# Side-chain replacements in an antibody Fv against a bacterial DUF1902 domain-containing protein

Target, a bacterial DUF1902 domain-containing protein: MGKKAEIRLDILIKKEEDYFLAHCLQFDIVTTADTLEEVRKDIINLCRAHIEFSHEHDNLDYLFSPAPKEVWAEYLAMSKKEDCDVENTSFNDSPRMNPFTAQEVYCYA

Starting Fv, heavy and light variable domains: VH: QVQLVESGGGVVQPGRSLRLSCASSGFTLRDFGIHWVRQPPGKGLEWVAFISFSGRKKYYSDSVKGRFTISRDNSKNTVYLQMNSLRAEDTALYYCARAIELSPRRLLIDYWGQGTLVTVSS VL: EIVLTQSPSSLSASVQDRVTITCRASQVINKQLAWFQQKPGKAPKLLIYAASNLQSGVPSRFRGSGSGTDFTLTISSLQPEDFATYYCQQGYNYRLTFGGGTKVDIK

Here is the predicted structure of the unmutated complex.
């Protein structure tokens, strides 16, 4: 039995006035937290839950509900700026769910 | 197989306390939020409380705020509802239900437990 | 608080009838509405999520539609096993609310 296909995620992280926001572009998942460390952990956990949900309900069409075009444009623009971090991480939690990679983009102000 | 099992219900007098448990299996609890929803006998569904996957966001209906406390212990795959100062109107079948948190404006419920009955009477 | 007004509160229909149940939200909730089926003595079962997405294992005779404030659950050809109470539920914020329910009786 072959392993499930790898999912590639792009994540935009922004600092707002009082919190951090993370937006997963392929899934259109949004969450907020008080610290960068928390929001990075939180968005990964929510993406994992979404993959798990999609397998449990046999609905891959719902899995990939991409974020609006303007969010994708913002992500691309930020990924090219020199004062922004681009971080890549791989997750292979279980053979029963897709492994995934996350490219996270965050611009320090 | 996703499964939620409530326990801790019973018959109690007004003013007393009960602690309900929602034991989970077949999924990674730490990645999901949990709602408590109750149904008085012969009546409709009423939302009670929510705890986010991280445990940092907790919300209560106005009818239970200040009396009920939701908490989670991911190492035991369990969410709890501490119910204090119970009233006759709290009598209901209490369900826990798994939440999918896509955004603060996009929330889903998919799986429910079978419920645990709480009866508050003299 | 987002109030869901569900109608009718009950109905009776014959096998193979088309049944329509409506749910109106007190404010715009985009597509964040779900439909649940509950049979006596059982927990609610998810039928439709995000207004129109059919849950896996749910028969294709169930269809959800609507956006904004007005939502509809349609059963295109009612079957004997569809005897149940149906609830709409909004997921637009963490403080979920439910419609009052619609009891469907089969003649």
């Amino acid at each position: 039995m072959g392993k499930k296909a790898e999912i590639r995620l792009d994540i935009l992280i922004k600092k707002e006035e009082d919190y951090f926001l993370a937006h997963c572009l392929q899934f259109d998942i949004v969450t907020t937290a008080d610290t960068l460390e928390e929001v990075r952990k939180d968005i990964i956990n929510l993406c994992r839950a979404h993959i798990e949900f999609s397998h449990e309900h046999d609905n891959l069409d719902y899995l990939f509900s991409p974020a609006p075009k303007e969010v994708w444009a913002e992500y691309l623009a930020m990924s090219k700026k020199e004062d922004c971090d681009v971080e890549n991480t791989s997750f292979n939690d279980s053979p029963r769910m897709n492994p995934f990679t996350a490219q996270e983009v965050y611009c320090y102000a | 197989q996703v499964q939620l099992v409530e326990s801790g219900g019973g018959v109690v007098q007004p003013g007393r306390s009960l602690r309900l448990s929602c034991a989970s299996s077949g999924f990674t609890l730490r990645d999901f939020g949990i709602h408590w929803v109750r149904q008085p006998p012969g009546k409709g569904l009423e939302w009670v409380a929510f705890i986010s996957f991280s445990g940092r966001k907790k919300y209560y209906s106005d009818s239970v705020k200040g009396r009920f406390t939701i908490s989670r212990d991911n190492s035991k795959n369990t969410v709890y509802l501490q119910m204090n100062s119970l009233r006759a109107e709290d009598t209901a079948l209490y369900y826990c239900a798994r939440a999918i948190e896509l955004s603060p404006r996009r929330l889903l419920i998919d799986y429910w437990g079978q419920g645990t009955l709480v009866t508050v009477s003299s | 608080e987002i109030v869901l007004t569900q109608s009718p509160s009950s109905l009776s229909a014959s096998v193979q009838d088309r049944v329509t149940i409506t749910c109106r939200a007190s404010q715009v909730i985009n597509k964040q509405l779900a439909w649940f089926q509950q049979k006596p003595g059982k927990a609610p079962k998810l039928l439709i999520y995000a207004a129109s997405n059919l849950q896996s294992g749910v028969p294709s005779r169930f269809r959800g539609s609507g956006s904004g404030t007005d939502f509809t659950l349609t059963i295109s050809s009612l079957q004997p096993e569809d005897f149940a109470t149906y609830y709409c539920q909004q997921g637009y914020n963490y403080r979920l609310t439910f419609g009052g329910g619609t009891k469907v009786d089969i003649k």

The site on the target combines a strand, Asp28 to Ala33, with helical residues between Glu38 and Tyr62 and the loop residues Asp34 and Asn59. In the starting design, heavy CDR-H1 and CDR-H2 lie along the helical surface, CDR-H3 reaches both the strand and target Phe53, and the light chain covers target His57, Asn59 and Tyr62. Numbering is sequential along each chain, and antibody residues are marked heavy or light.

All structures and changes in binding described here come from computation, not measurement. Each variant is compared with its parent, the best design at that point.

## 1. Heavy p.Gly26Asp + p.Leu102Gln

The variant carrying heavy p.Gly26Asp + p.Leu102Gln is predicted to bind much more weakly and is discarded. In the parent, heavy Leu102 in CDR-H3 nestles against target Ile29, His50 and Tyr62, while its backbone hydrogen-bonds to that of target Val30. Glutamine gives up these contacts and lies against target Leu46, and heavy Glu101 now meets target His50 and Tyr62.

In CDR-H1, heavy Gly26 grazes target Glu52 and Glu56, whereas aspartate finds no stable partner. Heavy Asp31 also loses its hold on the helix. A polar group in a hydrophobic site and an acid near other acids could both be costly, but their effects are not separated.

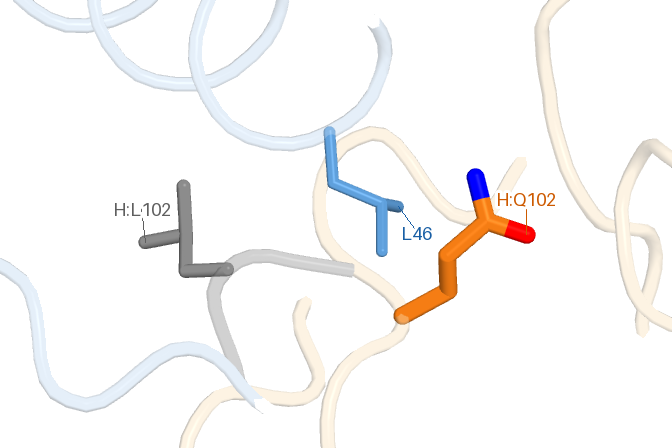
Heavy p.Leu102Gln beside target Leu46, with the parent laid onto the new pose, the old side chain in gray, the new one in orange and the target in blue. Only one of the repeated predictions is pictured each time, with dashes for its possible hydrogen bonds; only those that persist from model to model count as bonds in the text.

## 2. Heavy p.Phe32Val + p.Arg56Tyr

Heavy p.Phe32Val + p.Arg56Tyr is expected to reduce affinity sharply, so the parent stays. Heavy Phe32 in CDR-H1 rests on target Ala49 and Glu52, and heavy Arg56 in CDR-H2 lies against target Glu38 and forms a salt bridge with target Asp42. The variant cannot be placed reliably on the target. Valine offers less packing surface and tyrosine lacks the positive charge, and either loss may matter.

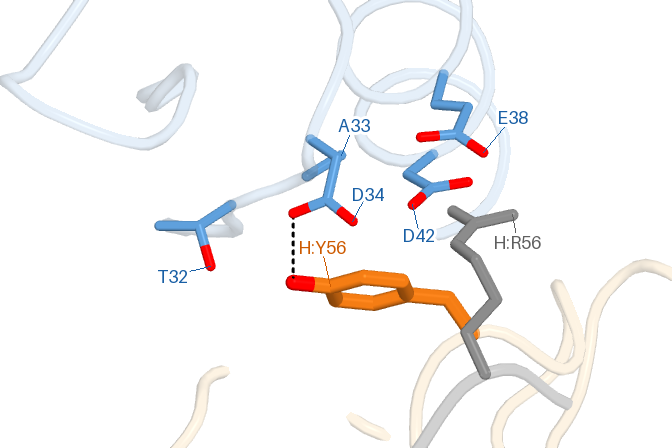
Heavy p.Arg56Tyr with target Thr32, Ala33, Asp34, Glu38 and Asp42.

## 3. Heavy p.Arg106Asn

On its own, heavy p.Arg106Asn underperforms the parent by a wide margin in silico and is dropped. This CDR-H3 arginine holds target Asp28 through a salt bridge and a hydrogen bond to its backbone. With asparagine, no dependable binding mode emerges. The short, neutral amide probably cannot anchor the loop to this end of the strand.

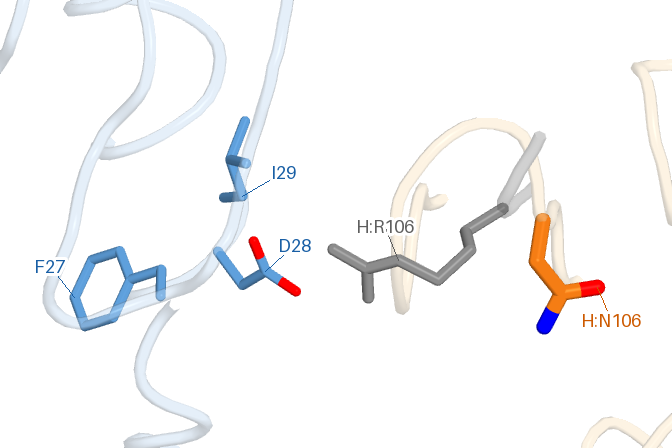
Heavy p.Arg106Asn with target Phe27, Asp28 and Ile29.

## 4. Heavy p.Ile100Leu

With heavy p.Ile100Leu, the Fv is predicted to bind more tightly and becomes the parent. Isoleucine at this CDR-H3 position contacts target Phe53, and leucine keeps that contact while also reaching target Ala49. Elsewhere, the backbone of heavy Thr28 gains a hydrogen bond to target Glu52. Leucine branches one carbon farther from the backbone, which seems to fit the same hydrophobic bulk more closely to the helix.

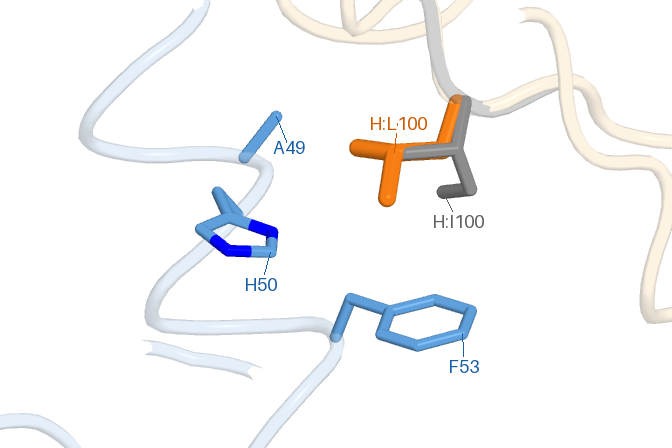
Heavy p.Ile100Leu with target Ala49, His50 and Phe53.

## 5. Heavy p.Lys57Leu + p.Glu101Val

Much weaker binding is predicted for heavy p.Lys57Leu + p.Glu101Val, and neither replacement is kept. In the parent, heavy Lys57 in CDR-H2 only brushes target Thr31 and Thr32, as heavy Glu101 in CDR-H3 does target Ile29 and Leu46. Yet making both charged residues hydrophobic leaves the complex poorly defined. Such faint contacts do not explain the size of the loss.

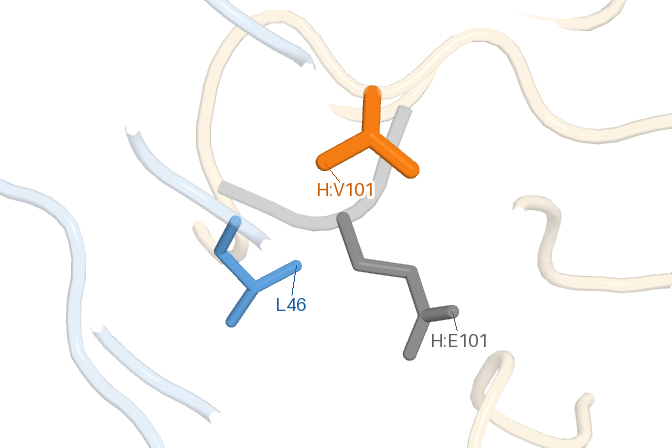
Heavy p.Glu101Val with target Leu46.

## 6. Heavy p.Asp31Gly

Heavy p.Asp31Gly is expected to reduce affinity greatly and is set aside. The CDR-H1 aspartate sits against target Asn45 and Ala49 and pairs with target Arg48, although it is close to the like charge of target Glu52. Glycine only skims target Asn45, Leu46 and Ala49. Heavy Thr28 and Phe32 also lose contacts with target Glu52, and heavy Val2 with target Glu56. Removing the side chain appears to loosen the loop, outweighing any relief from repulsion.

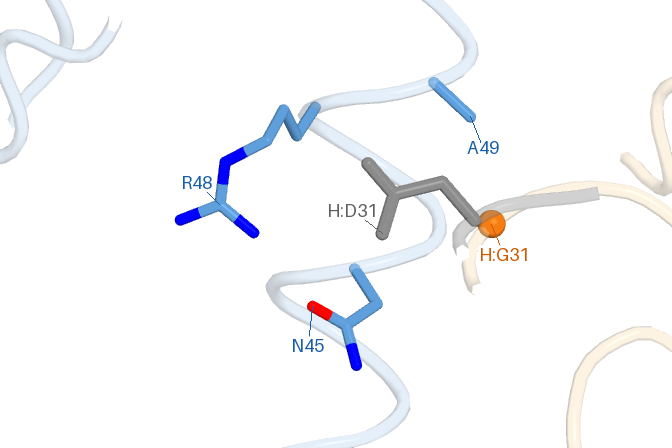
Heavy p.Asp31Gly with target Asn45, Arg48 and Ala49.

## 7. Heavy p.Leu108Phe

The heavy p.Leu108Phe variant underperforms in silico, leaving the parent in place. Leucine at this CDR-H3 position packs against target Tyr62, while phenylalanine makes only glancing contact with it. Light Asn53 loses its contact with the same tyrosine. The larger, rigid ring may fit poorly where the heavy and light chains meet the target together.

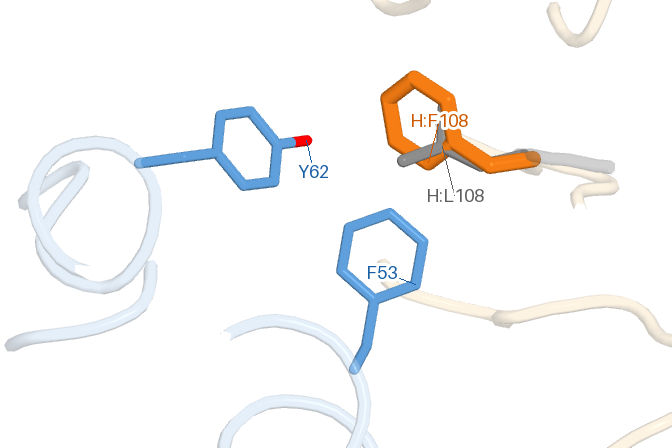
Heavy p.Leu108Phe with target Phe53 and Tyr62.

## 8. Heavy p.Ser52Arg + p.Ile109Thr

Heavy p.Ser52Arg + p.Ile109Thr is expected to enhance affinity, and both replacements pass into the parent. Heavy Ser52 in CDR-H2 has no persistent target contact, but the longer arginine reaches the strand, hydrogen-bonding to target Thr31 and the backbone of target Thr32. Heavy position 109 in CDR-H3 has no steady partner on the target with either side chain.

The predicted gain comes even though heavy Asp31 loses its contacts with target Asn45 and Arg48, and heavy Val2 its contact with target Glu56. The new hydrogen bonds are a plausible cause, but an indirect effect of the threonine cannot be excluded.

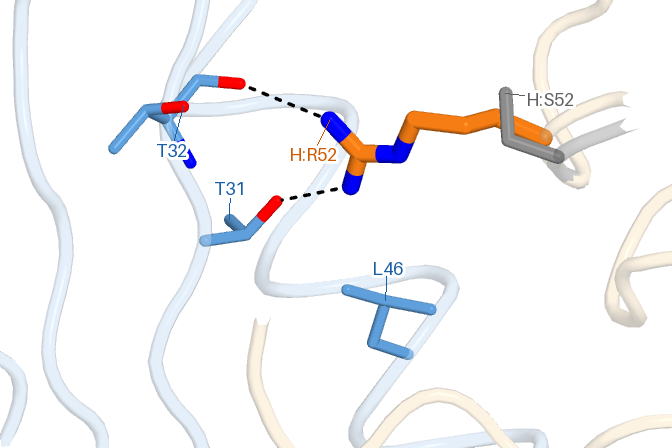
Heavy p.Ser52Arg with target Thr31, Thr32 and Leu46.

## 9. Heavy p.Arg98Asn + light p.Ser56His

Combining heavy p.Arg98Asn + light p.Ser56His gives a variant predicted to bind far more weakly, which is not retained. In the parent, heavy Arg98 in CDR-H3 forms a salt bridge with target Glu56, and light Ser56 in CDR-L2 makes marginal contact with target His57. The variant's position on the target is uncertain. Asparagine cannot supply the charge for that bridge, though the bulkier light-chain histidine may also contribute.

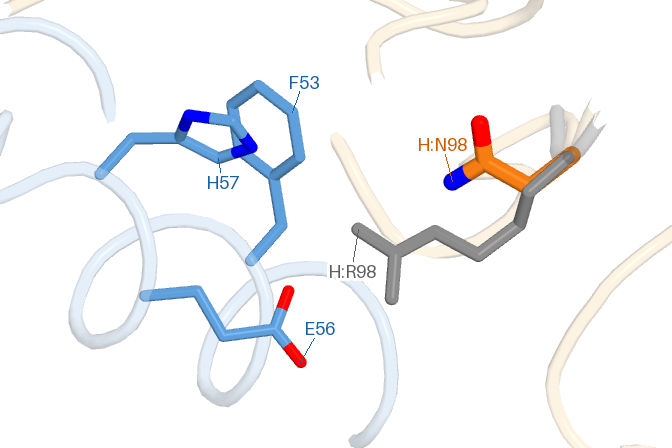
Heavy p.Arg98Asn, laid onto the parent's pose, with target Phe53, Glu56 and His57.

## 10. Heavy p.Asp110Leu + p.Tyr111Leu

In silico, heavy p.Asp110Leu + p.Tyr111Leu greatly underperforms the parent and is rejected. Heavy Asp110, near the end of CDR-H3, touches target Phe53 and His57 and hydrogen-bonds to the histidine. Leucine preserves the packing and removes a like charge near target Glu56, but cannot form the bond. Heavy Tyr111 also leans on target His57, and its replacement makes no lasting contact. The target histidine seems to prefer these polar and aromatic partners to aliphatic ones.

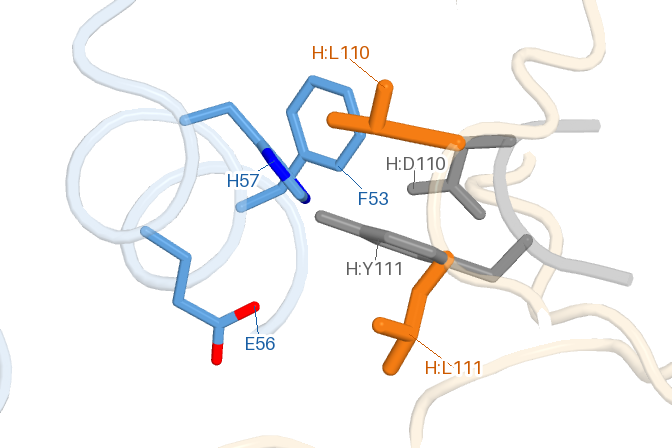
Heavy p.Asp110Leu + p.Tyr111Leu with target Phe53, Glu56 and His57.

## 11. Heavy p.Asp31Leu

Tighter binding is predicted for heavy p.Asp31Leu, which is carried forward. In the parent, this aspartate no longer pairs with target Arg48, and it touches target Ala49 while remaining near the acidic target Glu52. Leucine spreads across target Asn45, Arg48 and Ala49. Hydrogen bonds appear from heavy Thr28 to target Glu52 and from heavy Arg30 to target Asn45, although heavy Arg30 also approaches the like-charged target Arg48. Taken with the glycine variant, this suggests that removing the charge helps when a side chain remains to cover the helix.

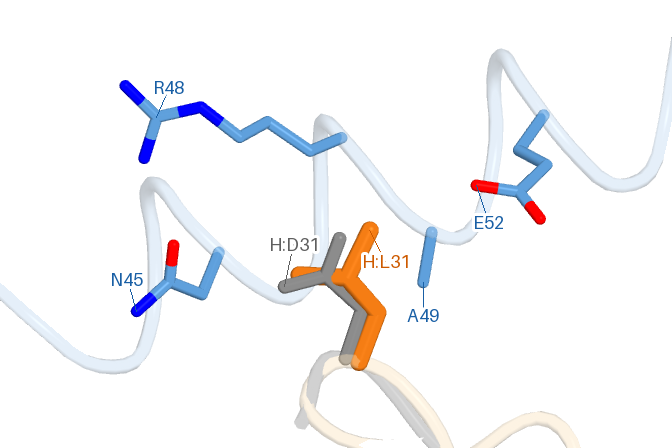
Heavy p.Asp31Leu with target Asn45, Arg48, Ala49 and Glu52.

## 12. Heavy p.Glu101Ala

The single replacement heavy p.Glu101Ala is expected to reduce affinity severely, so the glutamate stays. It has only slight contact with target Ile29 and Leu46, yet the alanine variant yields no trustworthy complex. Direct contacts do not account for this. The glutamate may help maintain the shape of the arginine-rich CDR-H3.

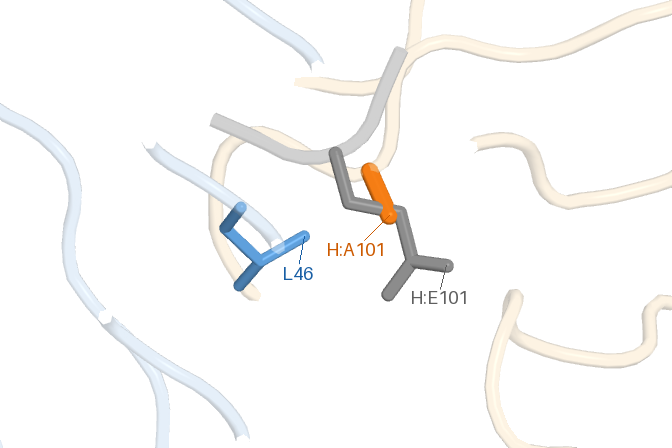
Heavy p.Glu101Ala, laid onto the parent's pose, with target Leu46.

## 13. Heavy p.Ser54Arg

An Fv with heavy p.Ser54Arg is predicted to bind more weakly and does not displace the parent. The CDR-H2 serine hardly reaches target Asp42, whereas arginine forms salt bridges with target Glu38 and Asp42. Heavy Arg56, however, loses its packing on the former and its salt bridge to the latter. The arginines apparently compete for the same acidic patch, and a new contact between heavy Leu102 and target Ile29 does not compensate.

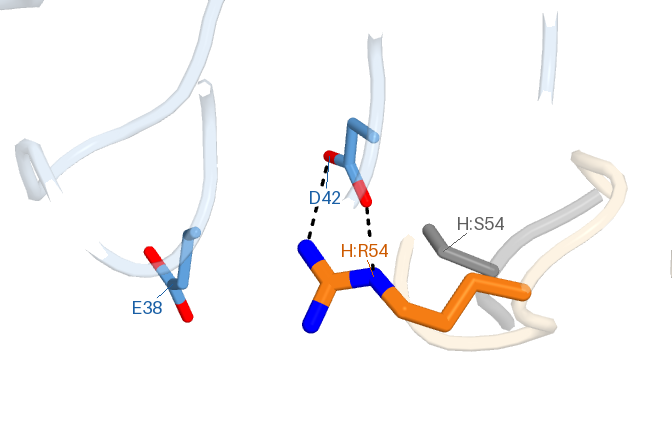
Heavy p.Ser54Arg with target Glu38 and Asp42.

## 14. Heavy p.Leu102Ile

Heavy p.Leu102Ile leaves predicted binding essentially unchanged, and the parent keeps its leucine. Both residues make the backbone hydrogen bond with target Val30. Elsewhere, heavy Arg30 loses its hydrogen bond to target Asn45, along with its unfavorable proximity to target Arg48. Either aliphatic shape seems able to support pairing with the strand.

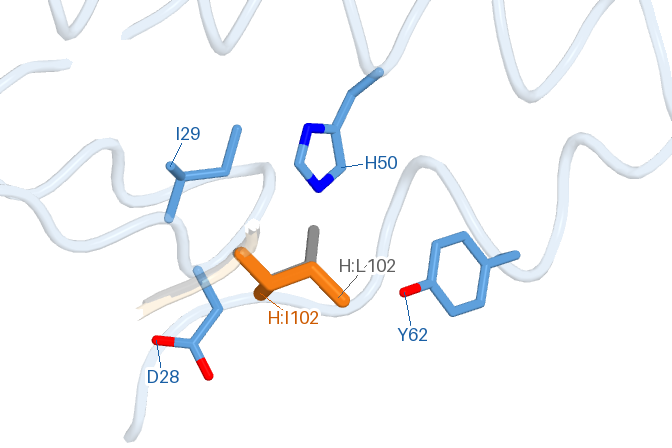
Heavy p.Leu102Ile with target Asp28, Ile29, His50 and Tyr62.

## 15. Heavy p.Leu31Asp + p.Glu101Thr

The pair heavy p.Leu31Asp + p.Glu101Thr strongly underperforms in silico and is not adopted. It removes the leucine that covers target Asn45, Arg48 and Ala49, together with the glutamate near target Ile29 and Leu46. The modelled complex is too uncertain to assign new contacts. Both replacements may hurt, since aspartate is already less favored than leucine at heavy position 31, and the valine and alanine variants at heavy position 101 also lack a reliable placement.

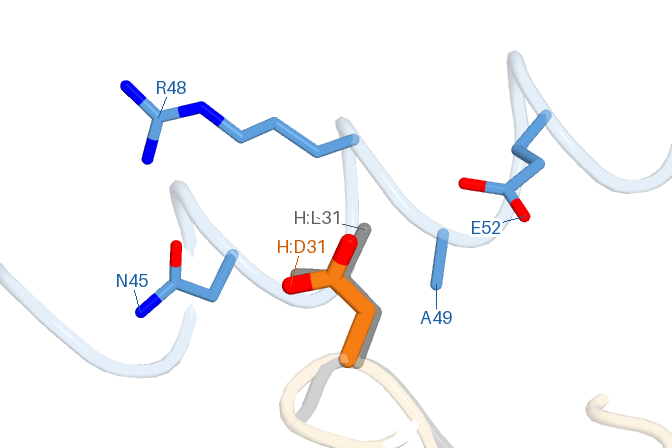
Heavy p.Leu31Asp, laid onto the parent's pose, with target Asn45, Arg48, Ala49 and Glu52.

## 16. Heavy p.Ser54Asn + p.Ser103Trp

Reduced affinity is expected from heavy p.Ser54Asn + p.Ser103Trp, so the parent stands. Each serine has only a tenuous contact, which its replacement makes closer: heavy Asn54 hydrogen-bonds to target Asp42, and heavy Trp103 in CDR-H3 lies against target Val30. Nearby heavy-chain leucines also gain packing on target His50 and Tyr62.

Against this, heavy Arg30 and Arg52 lose their hydrogen bonds to target Asn45 and Thr31, respectively, and heavy Arg56 loses its salt bridge with target Glu38. These polar losses may outweigh the gains, though neither replacement can be singled out.

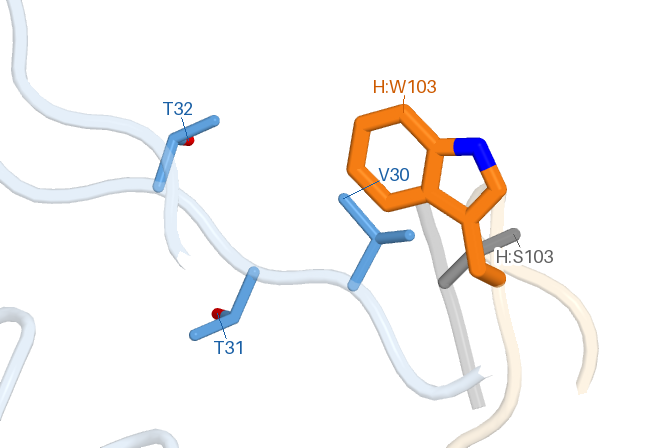
Heavy p.Ser103Trp with target Val30, Thr31 and Thr32.

## The resulting design

The best design overall carries heavy p.Asp31Leu + p.Ser52Arg + p.Ile100Leu + p.Ile109Thr with an unchanged light chain. It is predicted to bind much more tightly than the starting Fv, and its interface is modelled with confidence.

Final Fv: VH: QVQLVESGGGVVQPGRSLRLSCASSGFTLRLFGIHWVRQPPGKGLEWVAFIRFSGRKKYYSDSVKGRFTISRDNSKNTVYLQMNSLRAEDTALYYCARALELSPRRLLTDYWGQGTLVTVSS VL: EIVLTQSPSSLSASVQDRVTITCRASQVINKQLAWFQQKPGKAPKLLIYAASNLQSGVPSRFRGSGSGTDFTLTISSLQPEDFATYYCQQGYNYRLTFGGGTKVDIK

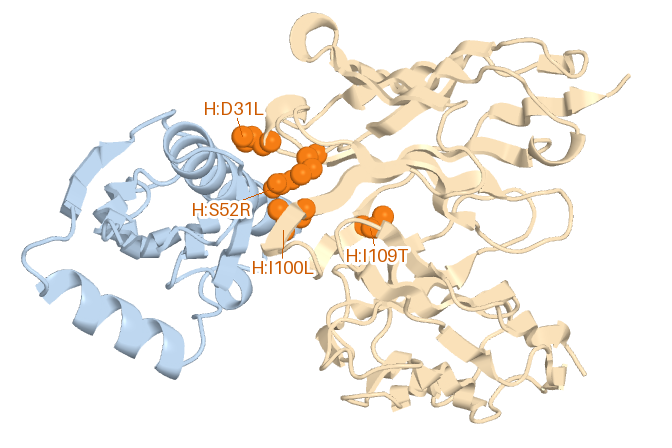
The whole final complex, with the target in pale blue, the Fv in pale orange and the side chains that differ from the start as orange spheres.

## What the target asks of a binder

The predictions favor hydrophobic side chains along the target's helical surface from Asn45 to Phe53, supplied by heavy Leu31, Phe32, Phe53, Leu100 and Leu108. Around them, they favor basic residues matched to the target's acids: heavy Arg106 to Asp28, heavy Lys57 to Asp34, heavy Arg56 to Glu38 and Asp42, and heavy Arg98 to Glu56.

The target strand is best engaged by hydrogen bonds, from the backbone of a leucine or isoleucine at heavy position 102 and from heavy Arg52, which is tested only alongside heavy Thr109. Target His57 keeps polar and aromatic partners in heavy Asp110, heavy Tyr111 and light Gln55, while light Tyr49 meets target Asn59 and Tyr62.

The predictions argue against glycine at heavy position 31, phenylalanine at heavy position 108, removal of salt-bridging arginines, and a residue at heavy position 54 that competes with heavy Arg56. They also favor keeping heavy Glu101, however little it touches the target.